# Editing a minibinder against Vibrio flavodoxin

The target was a flavodoxin from Vibrio, possibly one domain of the protein: MTSCTPTIVAIKNQWLHQQVEVEHPTPESLRGREIYQSLSAAQTVHAFVPDSVVLSENELYLVDFHRLTILFAMMQAKRIRDKSAQAELLEFFAQIILSKPCELYVGFSDGQPCAAAMLTEHDQEWLISDCVMLPNSRFARQHDLVNAIVAHKSSYCENPKTVWLETSQE

The starting design was a minibinder of 67 residues: NKMAIAALSRILPRYKYEWEKEKKDPNGDPEQVQYLLDILIDLGEFYPELKPMEKEREKKEGKSSHN

The site on the target combined helical residues, including H66, R67, I70, M74 and several between Q86 and Q95, with loops carrying V22, E23, I97 and L98. The binder's first helix made most of the contacts, placing M3, A7, L8 and I11 against the target's helices and pairing R10 with the target's acidic E28 and E91. Its second helix covered target H66, R67, I97 and L98.

All structures here were computer models, and all outcomes were predictions drawn from them rather than measurements. Each trial was made on, and compared with, the best design so far, called the incumbent.

## Trial 1: L to I at position 40

Changing L to I at position 40 was predicted to be tolerated, but brought no gain and was not kept. Neither isomer held a lasting contact with the target from this spot in the second helix. Polar contacts shifted elsewhere: for example, binder K21 gained a salt bridge to target E23, while binder Y15 lost its hydrogen bond to target H66.

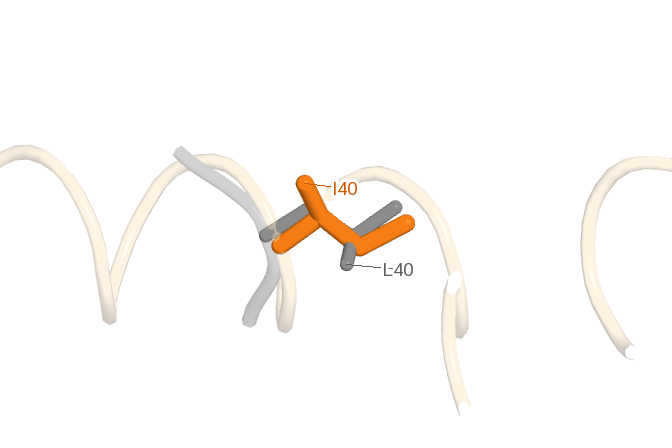
L to I at position 40, with the old side chain gray and the new one orange; target residues, blue in close-ups, were too distant to draw. In every panel, a dashed line is a polar contact in that particular model; the text follows the consensus of the predictions, so the two can differ.

## Trial 2: P to A at position 52

With P to A at position 52, the design ranked about the same, and the incumbent stayed. This position in the third helix engaged the target with neither residue. Binder Y15 again lost its hydrogen bond to target H66, suggesting that this bond contributed little.

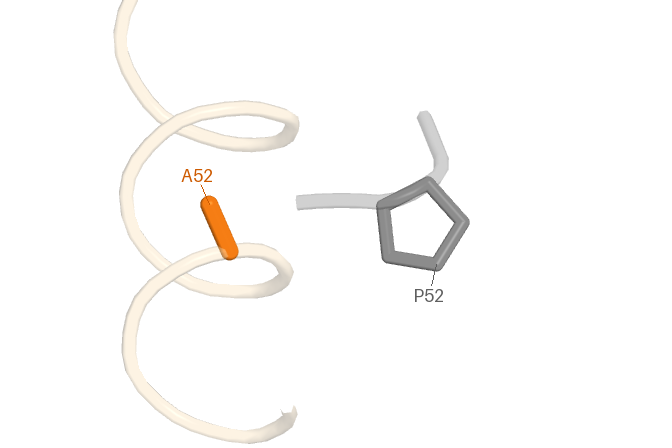
P to A at position 52, with the old binder laid onto the new pose and no target residue near enough to draw.

## Trial 3: L to Y at position 8

The edit of L to Y at position 8 was predicted to be damaging and was dropped. In the first helix, L8 had rested against target I70, a natural pairing of aliphatic side chains. The variant could not be placed reliably on the target, perhaps because tyrosine was too bulky or too polar for that spot.

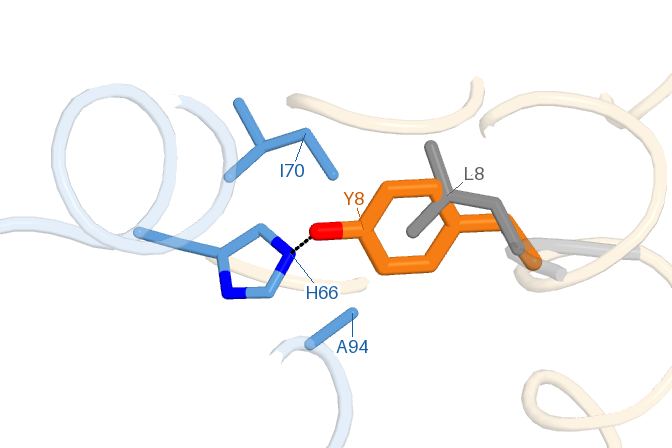
L to Y at position 8, with target H66, I70 and A94.

## Trial 4: E to N at position 18

Predicted affinity fell sharply with E to N at position 18, so the edit was discarded. E18 had reached from the first helix to lie against target I97, while the variant's binding position was uncertain. Asparagine is shorter, uncharged and less favorable in a helix, but that contact alone did not explain so large a loss.

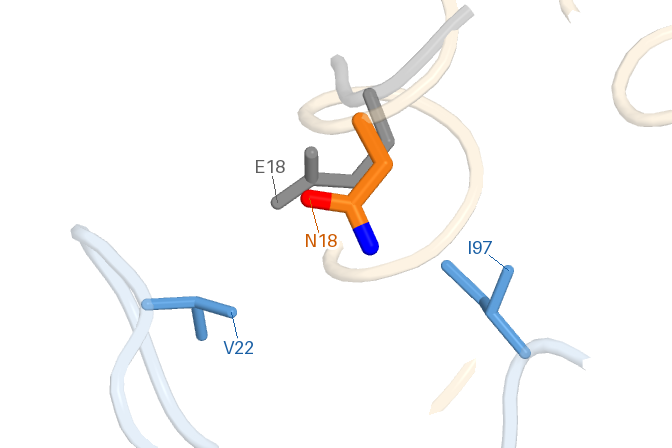
E to N at position 18, overlaid on the earlier pose, with target V22 and I97.

## Trial 5: M to Q at position 3 and Y to I at position 15

Combining M to Q at position 3 with Y to I at position 15 gave a predicted loss, and neither was kept. Binder M3 had lain across target Q86, A87 and L90, and binder Y15 had hydrogen-bonded to target H66 and the backbone of A94. No dependable complex emerged. Added polarity at position 3, the missing ring at 15, or both could have been responsible.

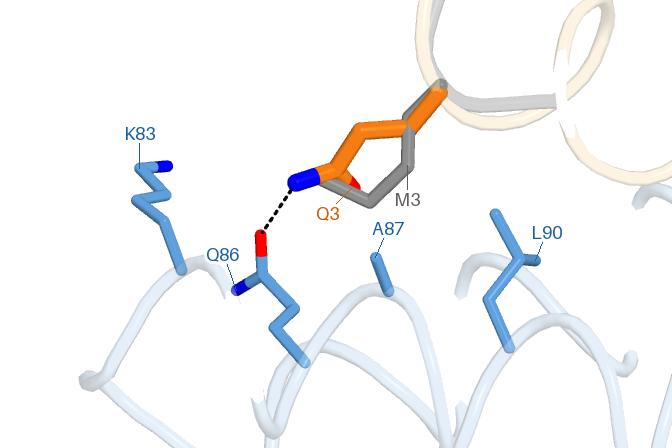
M to Q at position 3, with target K83, Q86, A87 and L90.

## Trial 6: A to H at position 7

The variant with A to H at position 7 was expected to be a much weaker binder and was rejected. Binder A7 had set its methyl group against target E91. With histidine, the model found no convincing fit. The first helix probably ran too close to the target here to admit a ring.

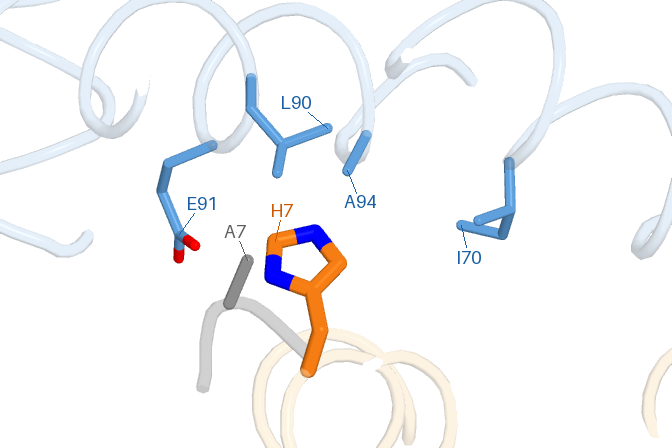
A to H at position 7, with target I70, L90, E91 and A94.

## Trial 7: Y to I at position 17

Changing Y to I at position 17 left predicted affinity about level, and the incumbent stood. Y17, in the first helix, had leaned on target E23 and hydrogen-bonded to it, whereas isoleucine kept no regular contact. The bond was apparently dispensable, as can happen when water offers equally good partners.

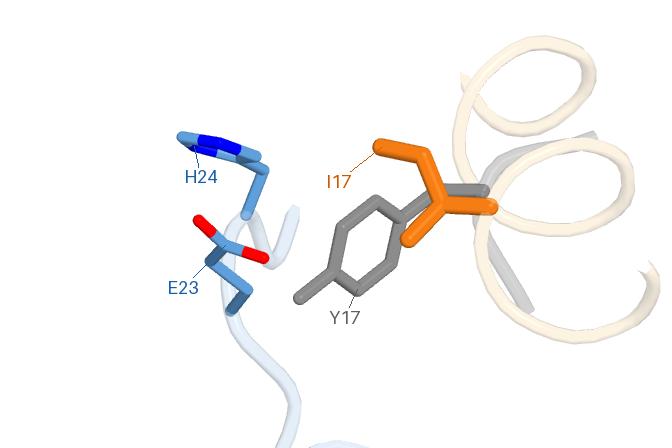
Y to I at position 17, with target E23 and H24.

## Trial 8: A to K at position 7 and L to Q at position 43

Together, A to K at position 7 and L to Q at position 43 ranked far worse and were dropped. Binder A7 had touched target E91, and L43 in the second helix had touched target H66. The variant's placement was unreliable. Lysine might seem a good partner for E91, but it may have lacked room, and glutamine may have spoiled a nonpolar contact. The trial could not separate these effects.

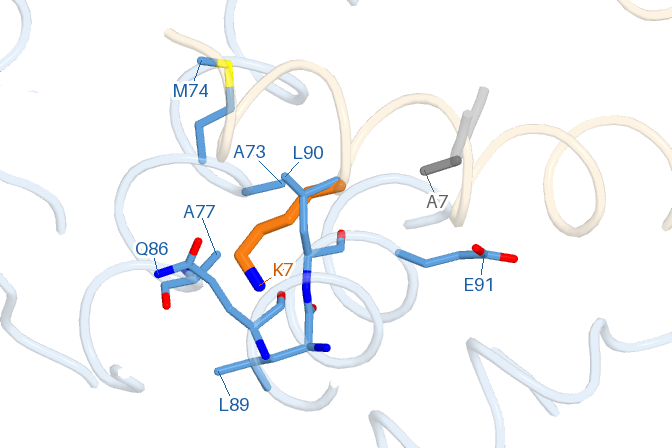
A to K at position 7, overlaid on the earlier pose, with target residues including M74, L90 and E91.

## Trial 9: Y to F at position 15 and Q to L at position 32

The pairing of Y to F at position 15 and Q to L at position 32 was predicted to be advantageous, and both entered the incumbent. Without the hydroxyl, binder F15 traded hydrogen bonds for packing against target H66, Q95 and I97. In the second helix, Q32 had only grazed target I97 and L98, and L32 merely brushed I97. Binder K21 also gained a salt bridge to target E23. A more hydrophobic surface around I97 plausibly helped, though neither edit was tested alone.

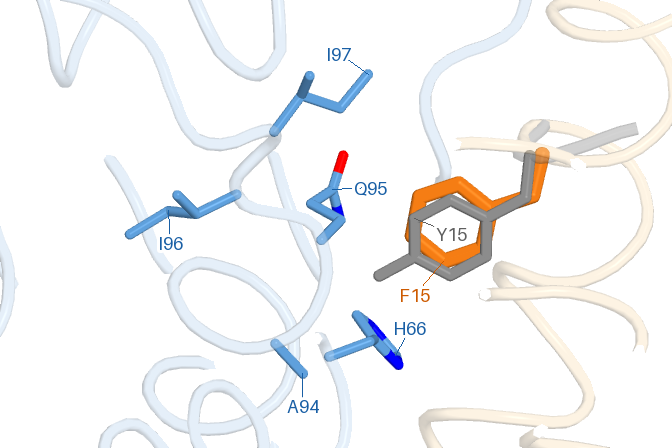
Y to F at position 15, with target H66, A94, Q95, I96 and I97.

## Trial 10: L to I at position 40

On the new incumbent, L to I at position 40 produced a predicted gain and was carried forward. Neither side chain engaged the target steadily, so the contacts offered no explanation. The same edit had been neutral in trial 1, a reminder that an edit's effect can depend on the surrounding sequence.

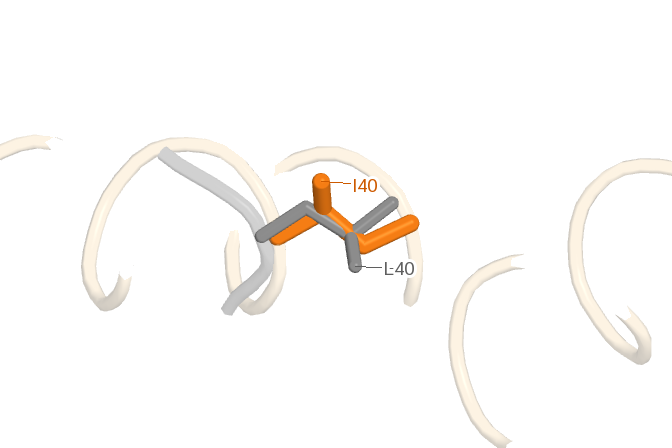
L to I at position 40, with no target residue close enough to draw.

## Trial 11: A to Y at position 7

With A to Y at position 7, predicted affinity fell steeply, and alanine stayed. The close contact between binder A7 and target E91 gave way to a poorly defined complex. As with histidine, crowding by a large ring was the simplest reading.

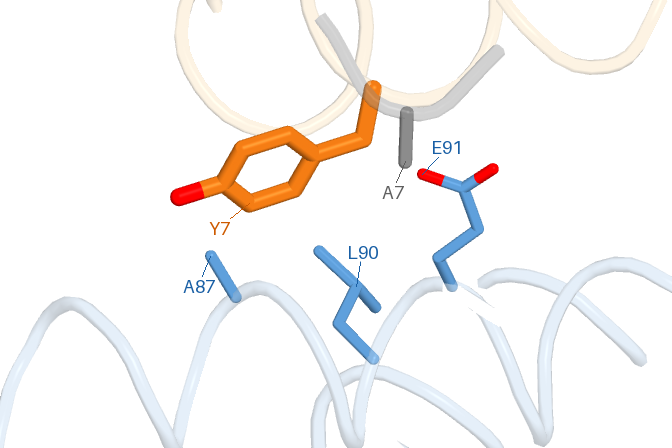
A to Y at position 7, with target A87, L90 and E91.

## Trial 12: M to Q at position 3 and A to K at position 7

The combination of M to Q at position 3 and A to K at position 7 was predicted to be severely damaging and was rejected. The original residues had covered target Q86, A87, L90 and E91, and the variant could not be positioned with confidence. Every design that enlarged position 7 had now suffered a large predicted loss, which cast suspicion on lysine without clearing glutamine.

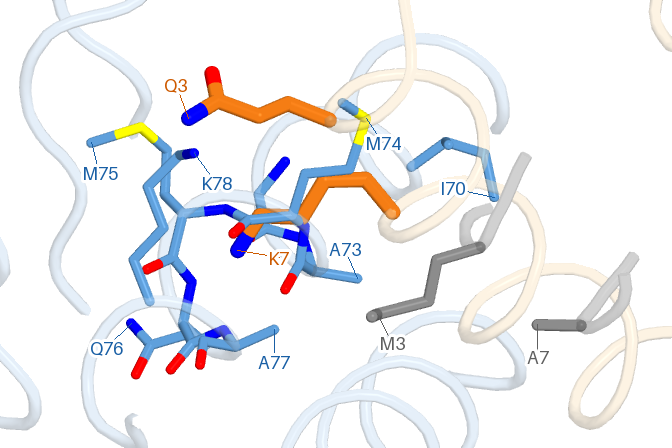
M to Q at position 3 and A to K at position 7, overlaid on the earlier pose, with target residues including I70, M74 and A77.

## Trial 13: Y to T at position 17 and K to R at position 21

The design with Y to T at position 17 and K to R at position 21 ranked worse and was set aside. Threonine gave up the tyrosine's contacts with target E23 and H24, while arginine preserved the salt bridge to E23. Binder R14 also lost its hydrogen bond to the backbone of target Q95. Since isoleucine had earlier shed the contacts of position 17 harmlessly, their loss was an incomplete explanation. Threonine's low helix propensity or the arginine may have mattered.

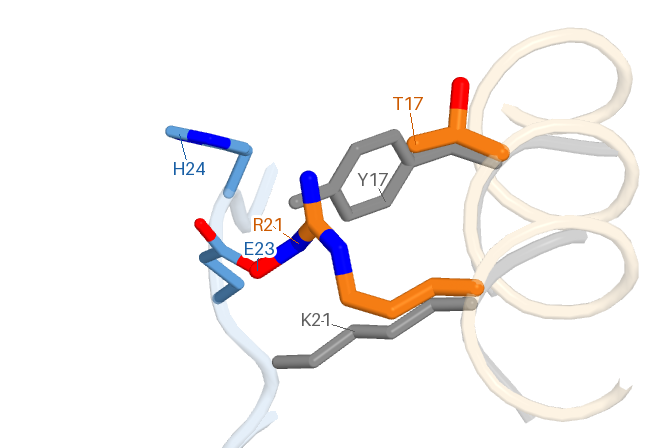
Y to T at position 17 and K to R at position 21, with target E23 and H24.

## Trial 14: R to L at position 14

Changing R to L at position 14 caused a large predicted loss, leaving the incumbent in place. From the first helix, R14 had lain against target V22 and hydrogen-bonded to both the side chain and backbone of target Q95. The variant had no trustworthy binding position, possibly because leucine offered neither the reach nor the hydrogen-bond donors.

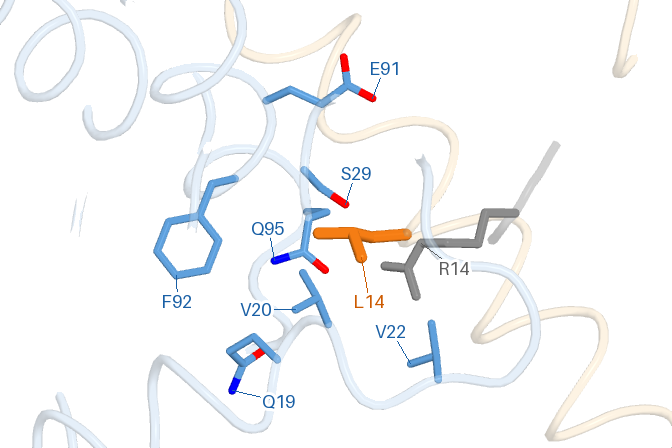
R to L at position 14, overlaid on the earlier pose, with target residues including Q19, V22 and Q95.

## Trial 15: R to H at position 14

With R to H at position 14, the design was expected to be a weaker binder and was not kept. Histidine retained the contact with target V22 but not the hydrogen bonds to target Q95. Binder K21 lost its salt bridge to target E23, although binder L36 gained contact with target I97. Both replacements suggested that this position needed arginine's long reach and charged, hydrogen-bonding tip.

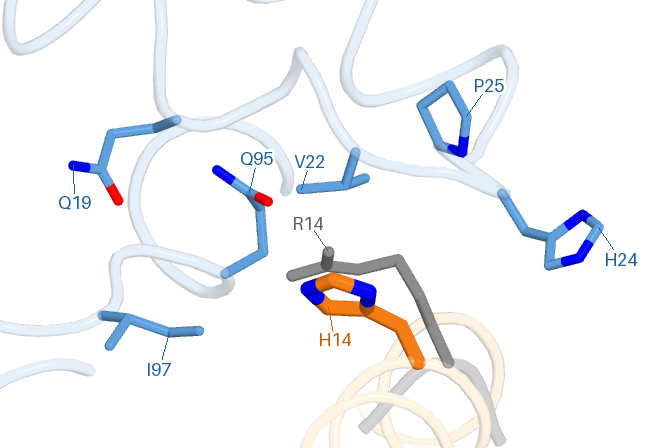
R to H at position 14, with target residues including V22, H24 and Q95.

## Trial 16: R to E at position 10 and D to S at position 42

Making R to E at position 10 alongside D to S at position 42 sent predicted affinity far lower, and both were discarded. Binder R10 had formed salt bridges with target E28 and E91, and binder D42 with target R67. The new complex was too uncertain to interpret. Placing an acid beside two acids probably caused repulsion, and serine could not replace a negative charge, but each edit's share remained unknown.

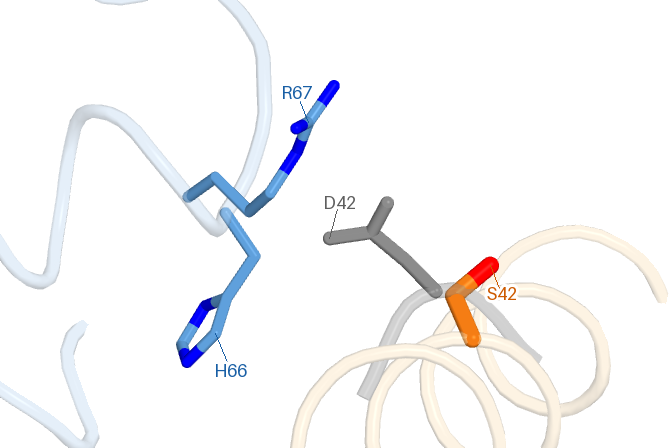
D to S at position 42, overlaid on the earlier pose, with target H66 and R67.

## Trial 17: Y to K at position 35

Predicted affinity rose greatly with Y to K at position 35, which joined the incumbent. Like tyrosine, this second-helix lysine lay against target I97 and hydrogen-bonded to the backbone of target L98. Elsewhere, binder R14 met target H24 but lost its bond to the Q95 backbone, binder L36 met target I97, and binder D42 bonded to the backbone of target R67. Lysine's slim, flexible chain may have let the helix settle better, though its own contacts did not explain the size of the gain.

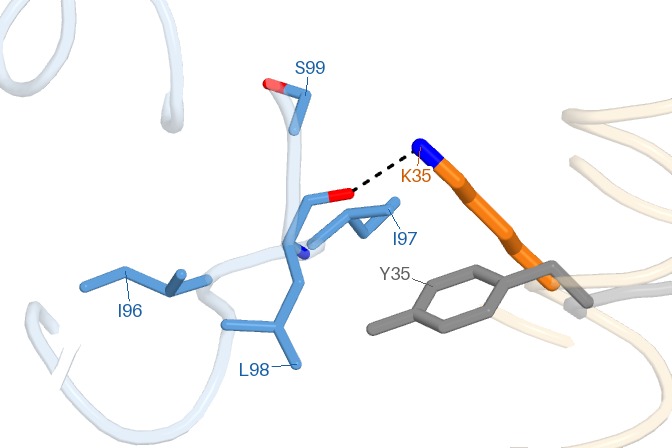
Y to K at position 35, with target I96, I97, L98 and S99.

## Trial 18: L to F at position 8

The edit of L to F at position 8 ranked worse, and leucine was retained. Phenylalanine kept the contact with target I70 and also reached target A94, but binder A4, R14 and L36 lost touch with target M74, H24 and I97, respectively. Since tyrosine had also brought a predicted loss, ring bulk seemed a likelier problem than polarity.

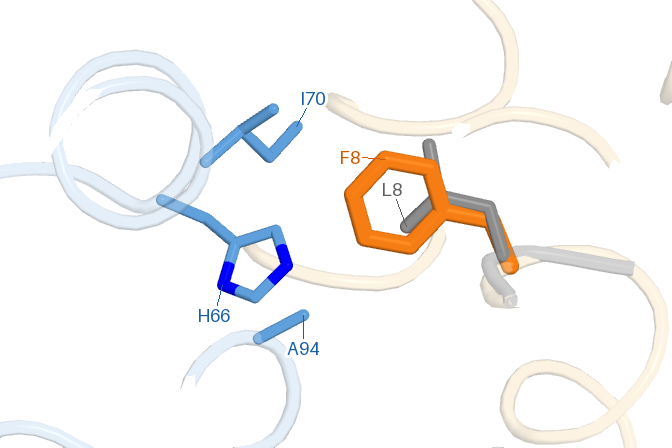
L to F at position 8, with target H66, I70 and A94.

## Trial 19: I to Y at position 11

Changing I to Y at position 11 was predicted to be highly damaging and was rejected. In the middle of the first helix, I11 had nestled among target E91, A94 and Q95. The variant found no clear seat on the target, probably because this space could not hold a long aromatic side chain.

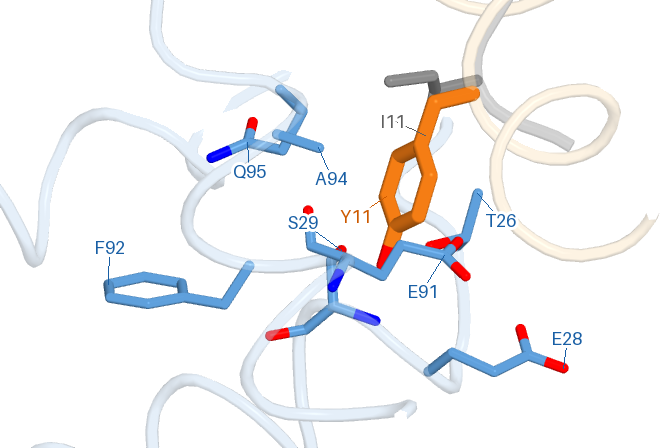
I to Y at position 11, overlaid on the earlier pose, with target residues including E91, A94 and Q95.

## The final design

The best design came from trial 17 and had this sequence: NKMAIAALSRILPRFKYEWEKEKKDPNGDPELVQKLLDIIIDLGEFYPELKPMEKEREKKEGKSSHN

It carried Y to F at position 15, Q to L at position 32, Y to K at position 35 and L to I at position 40. Its interface was confidently modeled, and it was expected to be a much stronger binder than the starting design.

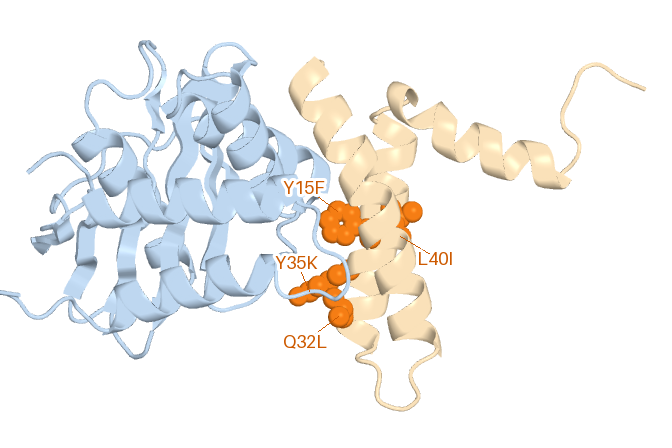
The whole final complex, with the target pale blue, the binder pale orange and the side chains that differed from the start as orange spheres.

## What this target wanted from a binder

The predictions favored a closely fitting first helix, with a small A7 against target E91 and aliphatic L8 and I11 against target I70 and the surface around A94. They favored keeping binder R14 for its hydrogen bonding to target Q95, and binder E18 for less obvious reasons. Binder M3, R10, D42 and L43 also appeared worth preserving, although they were changed only in paired edits.

Around target I97, the preferred design offered hydrophobic F15 and L32, which arrived together, and K35, whose carbon chain lay against I97 while it bonded to the neighboring backbone. Isoleucine at binder position 40 was favored only after F15 and L32 were present, and positions 17 and 52 each tolerated a substitution. The predictions argued against enlarging position 7, putting aromatic rings at 8 or 11, shortening 14 or 18, and jointly removing the charges that complemented target E28, E91 and R67.